# Side-chain swaps in an antibody Fv against a DUF1858 protein

The starting design was an antibody Fv modelled against a largely helical site on a DUF1858 domain-containing protein from Aerococcaceae.

Target: MNNIIDLDQTVKDICTTYPEVKDILIELGFKPLANPLMFNALAGKTTLRNGARIARIPLQLIIQTLQWNGYEIKGADKND

Starting design: VH: QITLKESGPTLVKPTQTLTLTCTFSGFSLSTSGIEVSWIRQPPGKALEWLASIFYNDIKFYNPSLKSRLTVTKDTSKNQVVLTMTNMDPVDTATYYCARIDRMIFDYWGQGTLVTVSS VL: DIQMTQSPSSLSTSVGDRVTITCRASQDIGKGLAWYQQKPGKAPKLLIYDATSLQSGVASRFSGSGSGTDFTFTISSLQPEDVATYFCQQSNHFPRTFGQGTKLEIK

A model of the two together, with the target as the first chain:
Amino acid sequence: MNNIIDLDQTVKDICTTYPEVKDILIELGFKPLANPLMFNALAGKTTLRNGARIARIPLQLIIQTLQWNGYEIKGADKND
Amino acid sequence: QITLKESGPTLVKPTQTLTLTCTFSGFSLSTSGIEVSWIRQPPGKALEWLASIFYNDIKFYNPSLKSRLTVTKDTSKNQVVLTMTNMDPVDTATYYCARIDRMIFDYWGQGTLVTVSS
Amino acid sequence: DIQMTQSPSSLSTSVGDRVTITCRASQDIGKGLAWYQQKPGKAPKLLIYDATSLQSGVASRFSGSGSGTDFTFTISSLQPEDVATYFCQQSNHFPRTFGQGTKLEIK
């Protein structure tokens, strides 16, 4: 089955299911995820879509980067 | 001190290919999250975004011009290069490169006027 | 594509007057809007980002408000050096798009 990421899942659920995605998101600019305390405190409260808005990272950049790494992206056809 | 400067020909004939180079200093395009964009402005008209390239080599193009545009980078030279094919007199404009940090165009080059005429 | 529509297209007013320029996005862009000042022959200068945040080094007479689709840029008291064209720009989506500009003059 394809590795599926839904933009409306929490960052914590995504990174728990796909541990390598945590490092990808940190490189894209999600710097707080590199701190274990910040990860545990924040990642379960924020979806990837909302986290992108808060971090000012273009959602389309995240989508293309994850697709490049072999993930199928759901939820991309909504507000973007 | 962050600076960007556009260079290339100022006069191009119709159908020719334009190549512009953005040379920058004070930051690196290898830095996570950094984007460099090309924007143009025809005389007396609105700004039009052309293309962006990110530190990780992801590229975005204006859909209306996508078939004519290519953007590449040389991180070791602090350069971003725009190529635009099949130039037409309507493409006469000032061409800018700009840095974007977290979706904010915070530094712009001075711009270079490119005139397309026979 | 997100269209950005500015109003008015030009404005002539007096030194000391309050200036208001509006920008409307064709769809919800949250607070992903910036305002720029451009003087003839010069590159745009960023004034306001995230709809309301003043860029470092920008005079406090400049301000922005709004979210979603309707945004306002204000100069509280017009100064002679504020003669320029002002642009809004949405930054949330690709393609990145700009308003058509508002030319501000002193009468």
């Amino acid at each position: 089955m394809n590795n599926i990421i839904d933009l409306d899942q929490t960052v914590k659920d995504i990174c728990t299911t796909y541990p390598e995605v945590k490092d990808i998101l940190i490189e894209l600019g999600f710097k707080p995820l590199a701190n274990p305390l910040m990860f545990n405190a924040l990642a379960g409260k924020t979806t990837l879509r909302n986290g992108a808005r808060i971090a000012r990272i273009p959602l389309q950049l995240i989508i293309q980067t994850l697709q490049w790494n072999g993930y199928e992206i759901k939820g991309a056809d909504k507000n973007d | 001190q962050i600076t960007l400067k556009e260079s290339g020909p100022t006069l191009v004939k119709p159908t020719q290919t334009l190549t512009l180079t953005c040379t920058f200093s004070g930051f690196s395009l290898s830095t996570s999250g950094i984007e460099v964009s090309w924007i143009r402005q025809p005389p007396g008209k609105a700004l039009e975004w052309l293309a962006s390239i990110f530190y990780n080599d992801i590229k975005f193009y204006n859909p209306s011009l996508k078939s004519r545009l290519t953007v590449t980078k040389d991180t070791s030279k602090n350069q971003v290069v725009l190529t635009m094919t099949n130039m037409d007199p309507v493409d006469t404009a000032t061409y800018y490169c700009a840095r974007i940090d977290r979706m904010i165009f915070d530094y712009w080059g001075q711009g270079t006027l490119v005139t397309v005429s026979s | 594509d997100i269209q950005m529509t500015q109003s008015p297209s030009s404005l002539s007013t007096s030194v000391g007057d309050r200036v208001t320029i509006t920008c409307r996005a064709s769809q919800d862009i949250g607070k992903g809007l910036a305002w720029y000042q451009q003087k003839p022959g010069k590159a745009p200068k960023l004034l306001i980002y995230d709809a309301t945040s003043l860029q470092s080094g920008v005079a406090s007479r400049f301000s922005g408000s709004g979210s979603g689709t309707d945004f306002t840029f204000t100069i509280s008291s017009l100064q002679p050096e504020d003669v320029a064209t002002y642009f809004c720009q949405q930054s949330n989506h690709f393609p990145r798009t700009f308003g058509q500009g508002t030319k501000l003059e002193i009468k």

Residues were numbered sequentially along each chain. Heavy Phe54, Ile58 and Phe60 gathered around target Leu61, while heavy Ser32, Tyr55 and Asn56 supplied hydrogen bonds. Heavy Arg102 and Met103 lay against target Arg56, which formed a salt bridge with light Asp50. Light His93 and Phe94 met target Asp80 and Gln60, respectively.

All structures and outcomes were computed, and none was confirmed by experiment. Each mutant was compared with the best design up to that point, the parent sequence.

1. Following the swaps of light tyrosine 49 to arginine and light phenylalanine 94 to valine, the complex was predicted to be far less stable. The framework tyrosine had only grazed target Arg56, whereas the CDR-L3 phenylalanine had held target Gln60 through packing and a backbone hydrogen bond. The mutant had no reliable pose. Lost packing or repulsion between arginines could have been responsible.

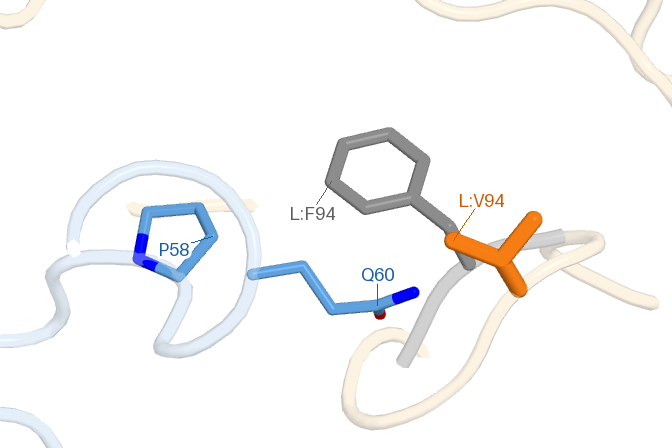
Light phenylalanine 94 to valine beside target Pro58 and Gln60, with the old side chain gray, the new one orange and target residues blue. Dashes in these pictures mark polar contacts in a single prediction; a bond that most other predictions lack is treated as absent in the text.

2. Introducing heavy methionine 103 to aspartate weakened predicted binding. The CDR-H3 methionine had rested against target Arg56 and Pro58, and the mutant could not be placed with confidence. A short, charged side chain probably suited this partly nonpolar spot poorly, despite the nearby arginine.

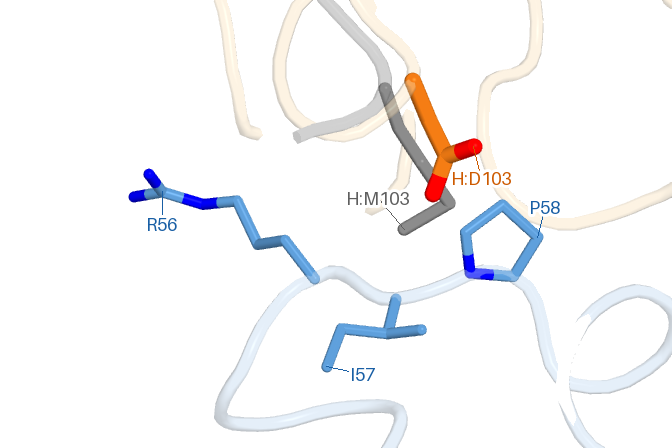
Heavy methionine 103 to aspartate, with target Arg56, Ile57 and Pro58.

3. When heavy asparagine 56 to aspartate and light arginine 96 to glutamate entered the parent sequence, modelled binding was greatly weakened. The CDR-H2 asparagine had hydrogen-bonded to target Thr65, and the CDR-L3 arginine had brushed target Pro58. No dependable pose emerged. Either new carboxylate may have been costly to bury, but their effects were not separated.

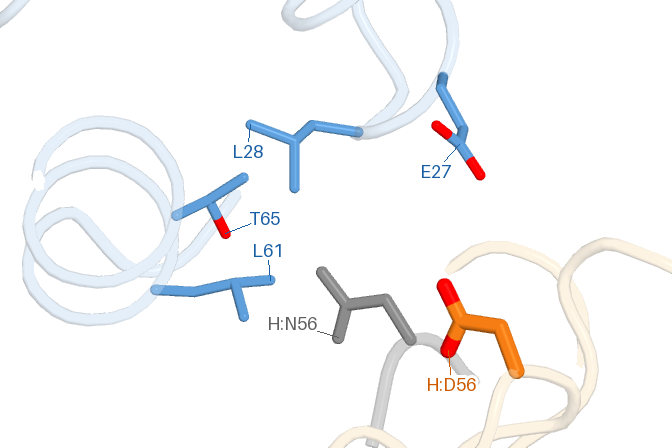
Heavy asparagine 56 to aspartate, with target Glu27, Leu28, Leu61 and Thr65.

4. The mutant combining heavy arginine 102 to glutamate with heavy methionine 103 to tyrosine was predicted to be much the weaker binder. Both original CDR-H3 residues had touched target Arg56, and the methionine had also reached target Pro58. Glutamate might have attracted that arginine, but with the pose uncertain, neither the charge reversal nor the added ring could be judged alone.

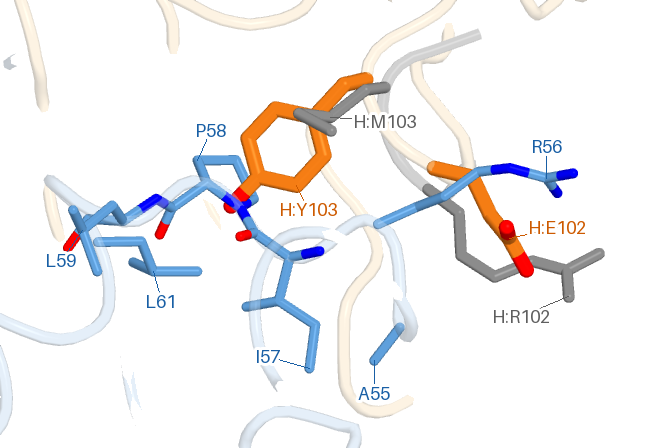
Heavy arginine 102 to glutamate and methionine 103 to tyrosine, near target Arg56, Ile57 and Pro58.

5. Heavy methionine 103 to isoleucine rendered the Fv neither more nor less potent in predicted binding. Isoleucine kept no steady hold on target Arg56 or Pro58, and light His93 lost its contact with target Asp80. The methionine's packing thus seemed dispensable, suggesting that aspartate had done harm through its polarity.

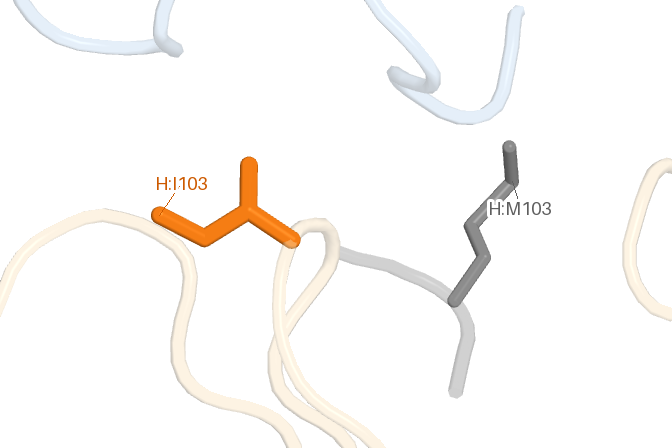
Heavy methionine 103 to isoleucine, with no target residue near enough to be drawn.

6. Following the swap of heavy arginine 102 to tryptophan, the modelled complex was less stable. Arginine had lain alongside target Arg56 despite their like charges, and the mutant found no convincing placement. A rigid indole may have fitted less readily than a flexible chain.

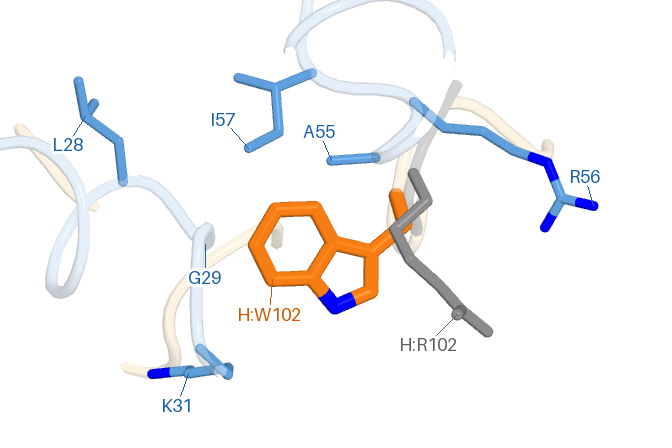
Heavy arginine 102 to tryptophan, near target Leu28, Gly29, Ala55 and Arg56.

7. Introducing heavy arginine 102 to glycine weakened computed binding. The swap removed the side chain that had met target Arg56 and left the pose unresolved. Since tryptophan had also fallen short, the position appeared to favor arginine's combination of reach and flexibility.

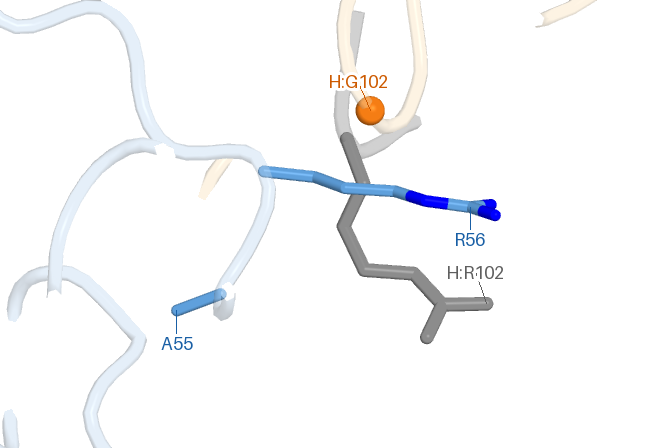
Heavy arginine 102 to glycine, with target Ala55 and Arg56.

8. When heavy lysine 59 to tyrosine and light histidine 93 to serine were introduced, predicted binding was weakened. The CDR-H2 lysine had skimmed target Gln64, and the CDR-L3 histidine had leaned on target Asp80. Serine may have been too short to replace that contact, although no trustworthy pose was available and neither swap was tested alone.

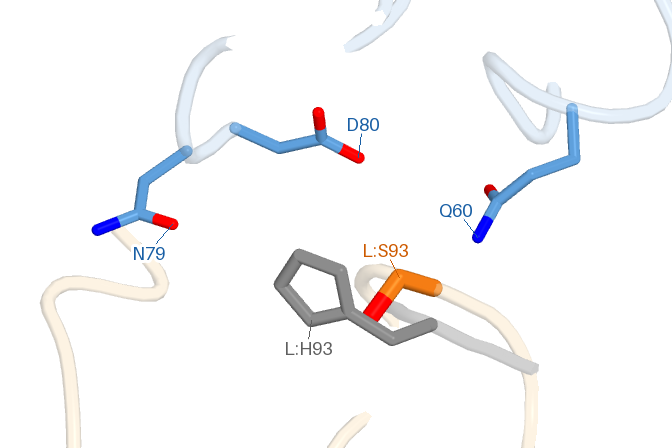
Light histidine 93 to serine, with target Gln60, Asn79 and Asp80.

9. The mutant carrying light asparagine 92 to aspartate was predicted to be the stronger binder. This CDR-L3 asparagine had made no lasting target contact, whereas aspartate formed a salt bridge with target Arg53. Heavy Met103 also gained contact with target Ile57. Because the swap added charge with little change in shape, electrostatic pairing was the likely cause. This mutant became the parent sequence.

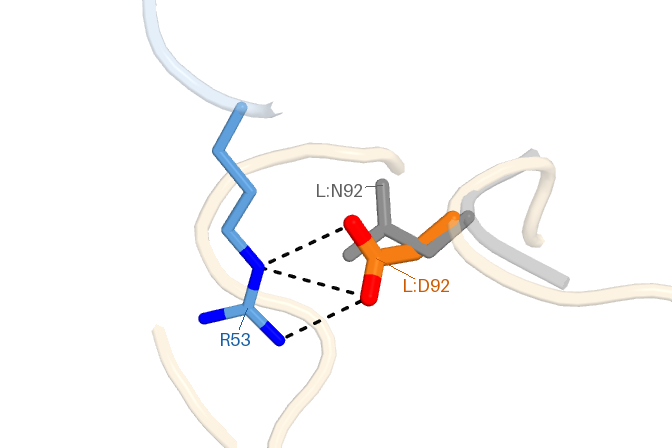
Light asparagine 92 to aspartate, with target Arg53.

10. Light phenylalanine 94 to tyrosine rendered the Fv far less potent in modelled binding. Phenylalanine had nestled against target Pro58 and Gln60, with its backbone hydrogen-bonded to the latter. The mutant lacked a credible pose, perhaps because the added hydroxyl found neither room nor a polar partner.

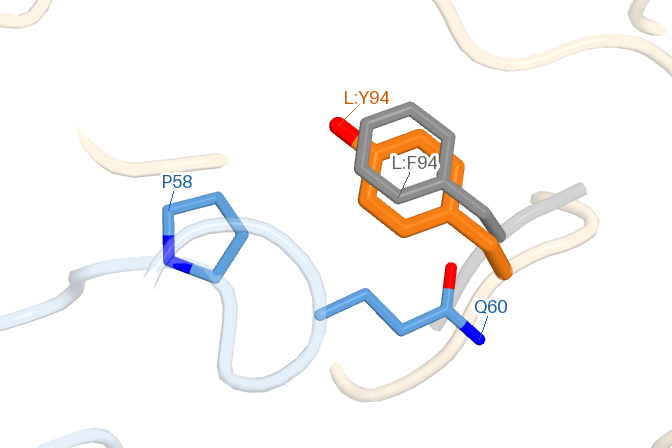
Light phenylalanine 94 to tyrosine, with target Pro58 and Gln60.

11. Following the swap of heavy asparagine 56 to phenylalanine, the complex was predicted to be far less stable. In this parent sequence, asparagine had made only glancing contact with target Leu28, Leu61, Thr65 and Trp68. These largely nonpolar surroundings may have been too cramped for a ring, though the mutant's pose was too uncertain to show it.

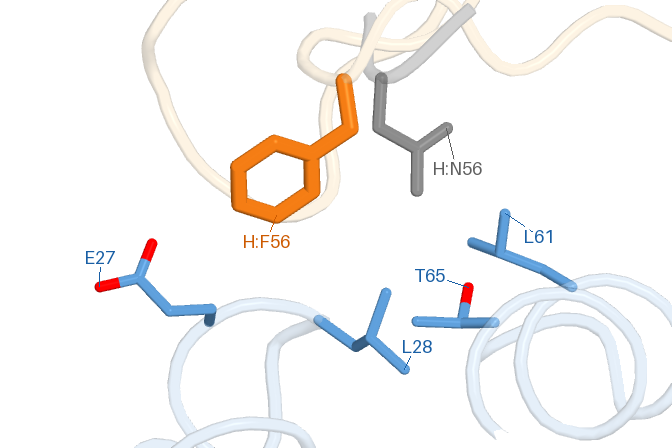
Heavy asparagine 56 to phenylalanine, with target Glu27, Leu28, Leu61 and Thr65.

12. Introducing heavy phenylalanine 54 to histidine with heavy asparagine 56 to methionine weakened predicted binding. The CDR-H2 phenylalanine had covered target Pro58 and Leu61, with the asparagine lightly engaged nearby. The Fv now sat differently: histidine touched and hydrogen-bonded to target Asp23, and methionine met target Glu20. These contacts apparently did not compensate for the original hydrophobic fit.

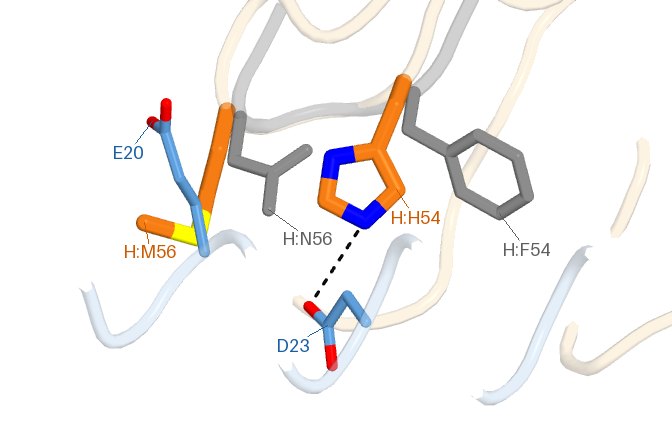
Heavy phenylalanine 54 to histidine and asparagine 56 to methionine, with target Glu20 and Asp23.

13. When heavy tyrosine 55 to tryptophan entered the parent sequence, computed binding was improved. The CDR-H2 tyrosine had hydrogen-bonded to the backbone of target Glu27, whereas tryptophan lay across target Leu28 and Leu61. Covering the leucines with a broader ring probably outweighed the lost bond. The swap was carried forward.

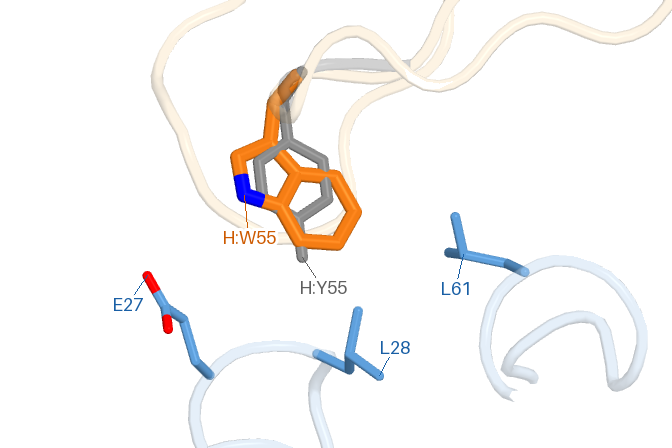
Heavy tyrosine 55 to tryptophan, with target Glu27, Leu28 and Leu61.

14. The mutant combining light lysine 31 to aspartate with light glycine 32 to isoleucine was predicted to be the stronger binder. Neither original CDR-L1 residue had engaged the target consistently. Aspartate now formed a salt bridge with target Arg56, and isoleucine pressed against target Arg53 and Arg56. A close approach of like charges between heavy Arg102 and target Arg56 also disappeared. Charge and packing may each have contributed, and both swaps were kept.

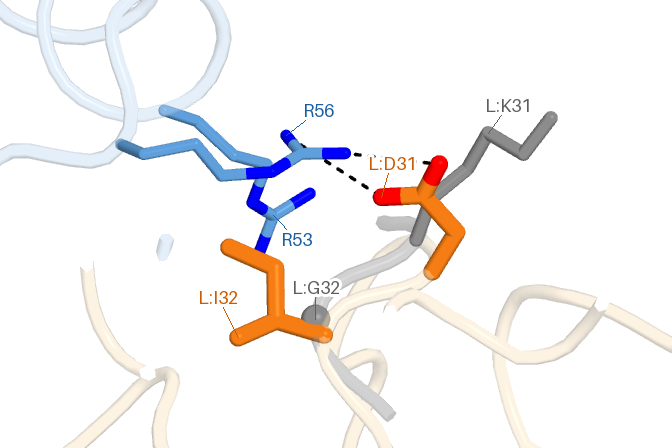
Light lysine 31 to aspartate and glycine 32 to isoleucine, with target Arg53 and Arg56.

15. Light aspartate 31 to serine and light isoleucine 32 to valine together rendered the Fv less potent in predicted binding. Neutral serine lost the salt bridge to target Arg56, and the shorter valine no longer held target Arg53 or Arg56. Either loss could have explained the decline, and the parent sequence was retained.

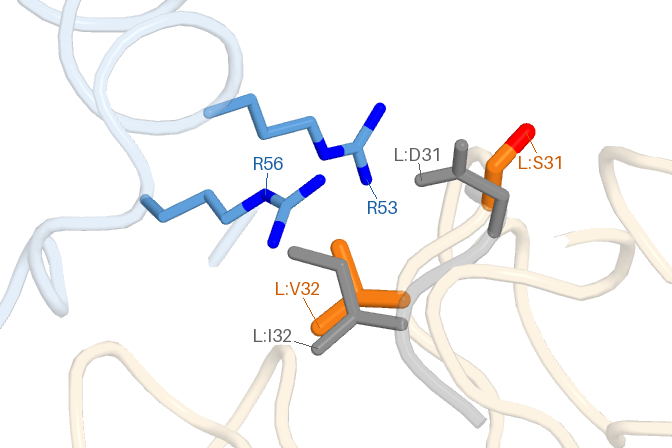
Light aspartate 31 to serine and isoleucine 32 to valine, with target Arg53 and Arg56.

The best design overall was mutant 14, which differed from the start by heavy Trp55 and light Asp31, Ile32 and Asp92. It was predicted to bind far better than the starting design, although its interface was modelled with only moderate confidence.

Final design: VH: QITLKESGPTLVKPTQTLTLTCTFSGFSLSTSGIEVSWIRQPPGKALEWLASIFWNDIKFYNPSLKSRLTVTKDTSKNQVVLTMTNMDPVDTATYYCARIDRMIFDYWGQGTLVTVSS VL: DIQMTQSPSSLSTSVGDRVTITCRASQDIGDILAWYQQKPGKAPKLLIYDATSLQSGVASRFSGSGSGTDFTFTISSLQPEDVATYFCQQSDHFPRTFGQGTKLEIK

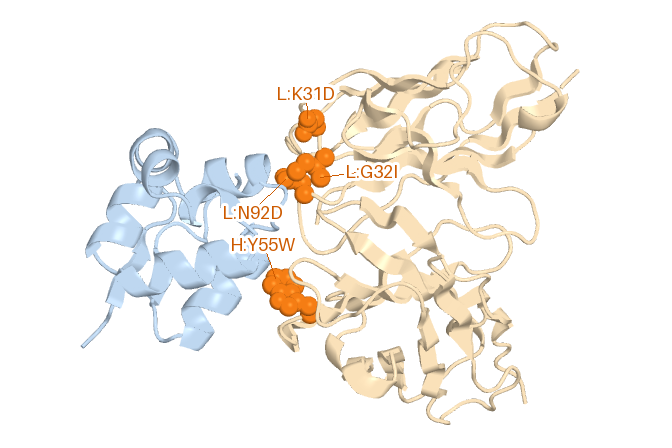
The whole final complex, with the target pale blue, the binder pale orange and side chains that differ from the start as orange spheres.

The predictions favored a binder with two complementary surfaces. One was nonpolar: heavy Phe54, Trp55, Ile58 and Phe60 surrounded target Leu61, and light Phe94 covered target Pro58 and Gln60. The other was acidic: light Asp28 and Asp92 paired with target Arg53, and light Asp31 and Asp50 with target Arg56, while aliphatic light Ile32 lay against both arginines. Heavy Ile58 and Phe60 and light Asp28 and Asp50 were never varied, so their roles rested on modelled contacts alone.

The predictions also favored keeping heavy Asn56 and Arg102, with methionine or isoleucine at heavy 103. They disfavored phenylalanine at heavy 56, glycine or tryptophan at heavy 102, aspartate at heavy 103 and an added hydroxyl at light 94. Added acids accompanied gains only where they paired with a target arginine, and a larger ring only where it settled onto the target's leucines.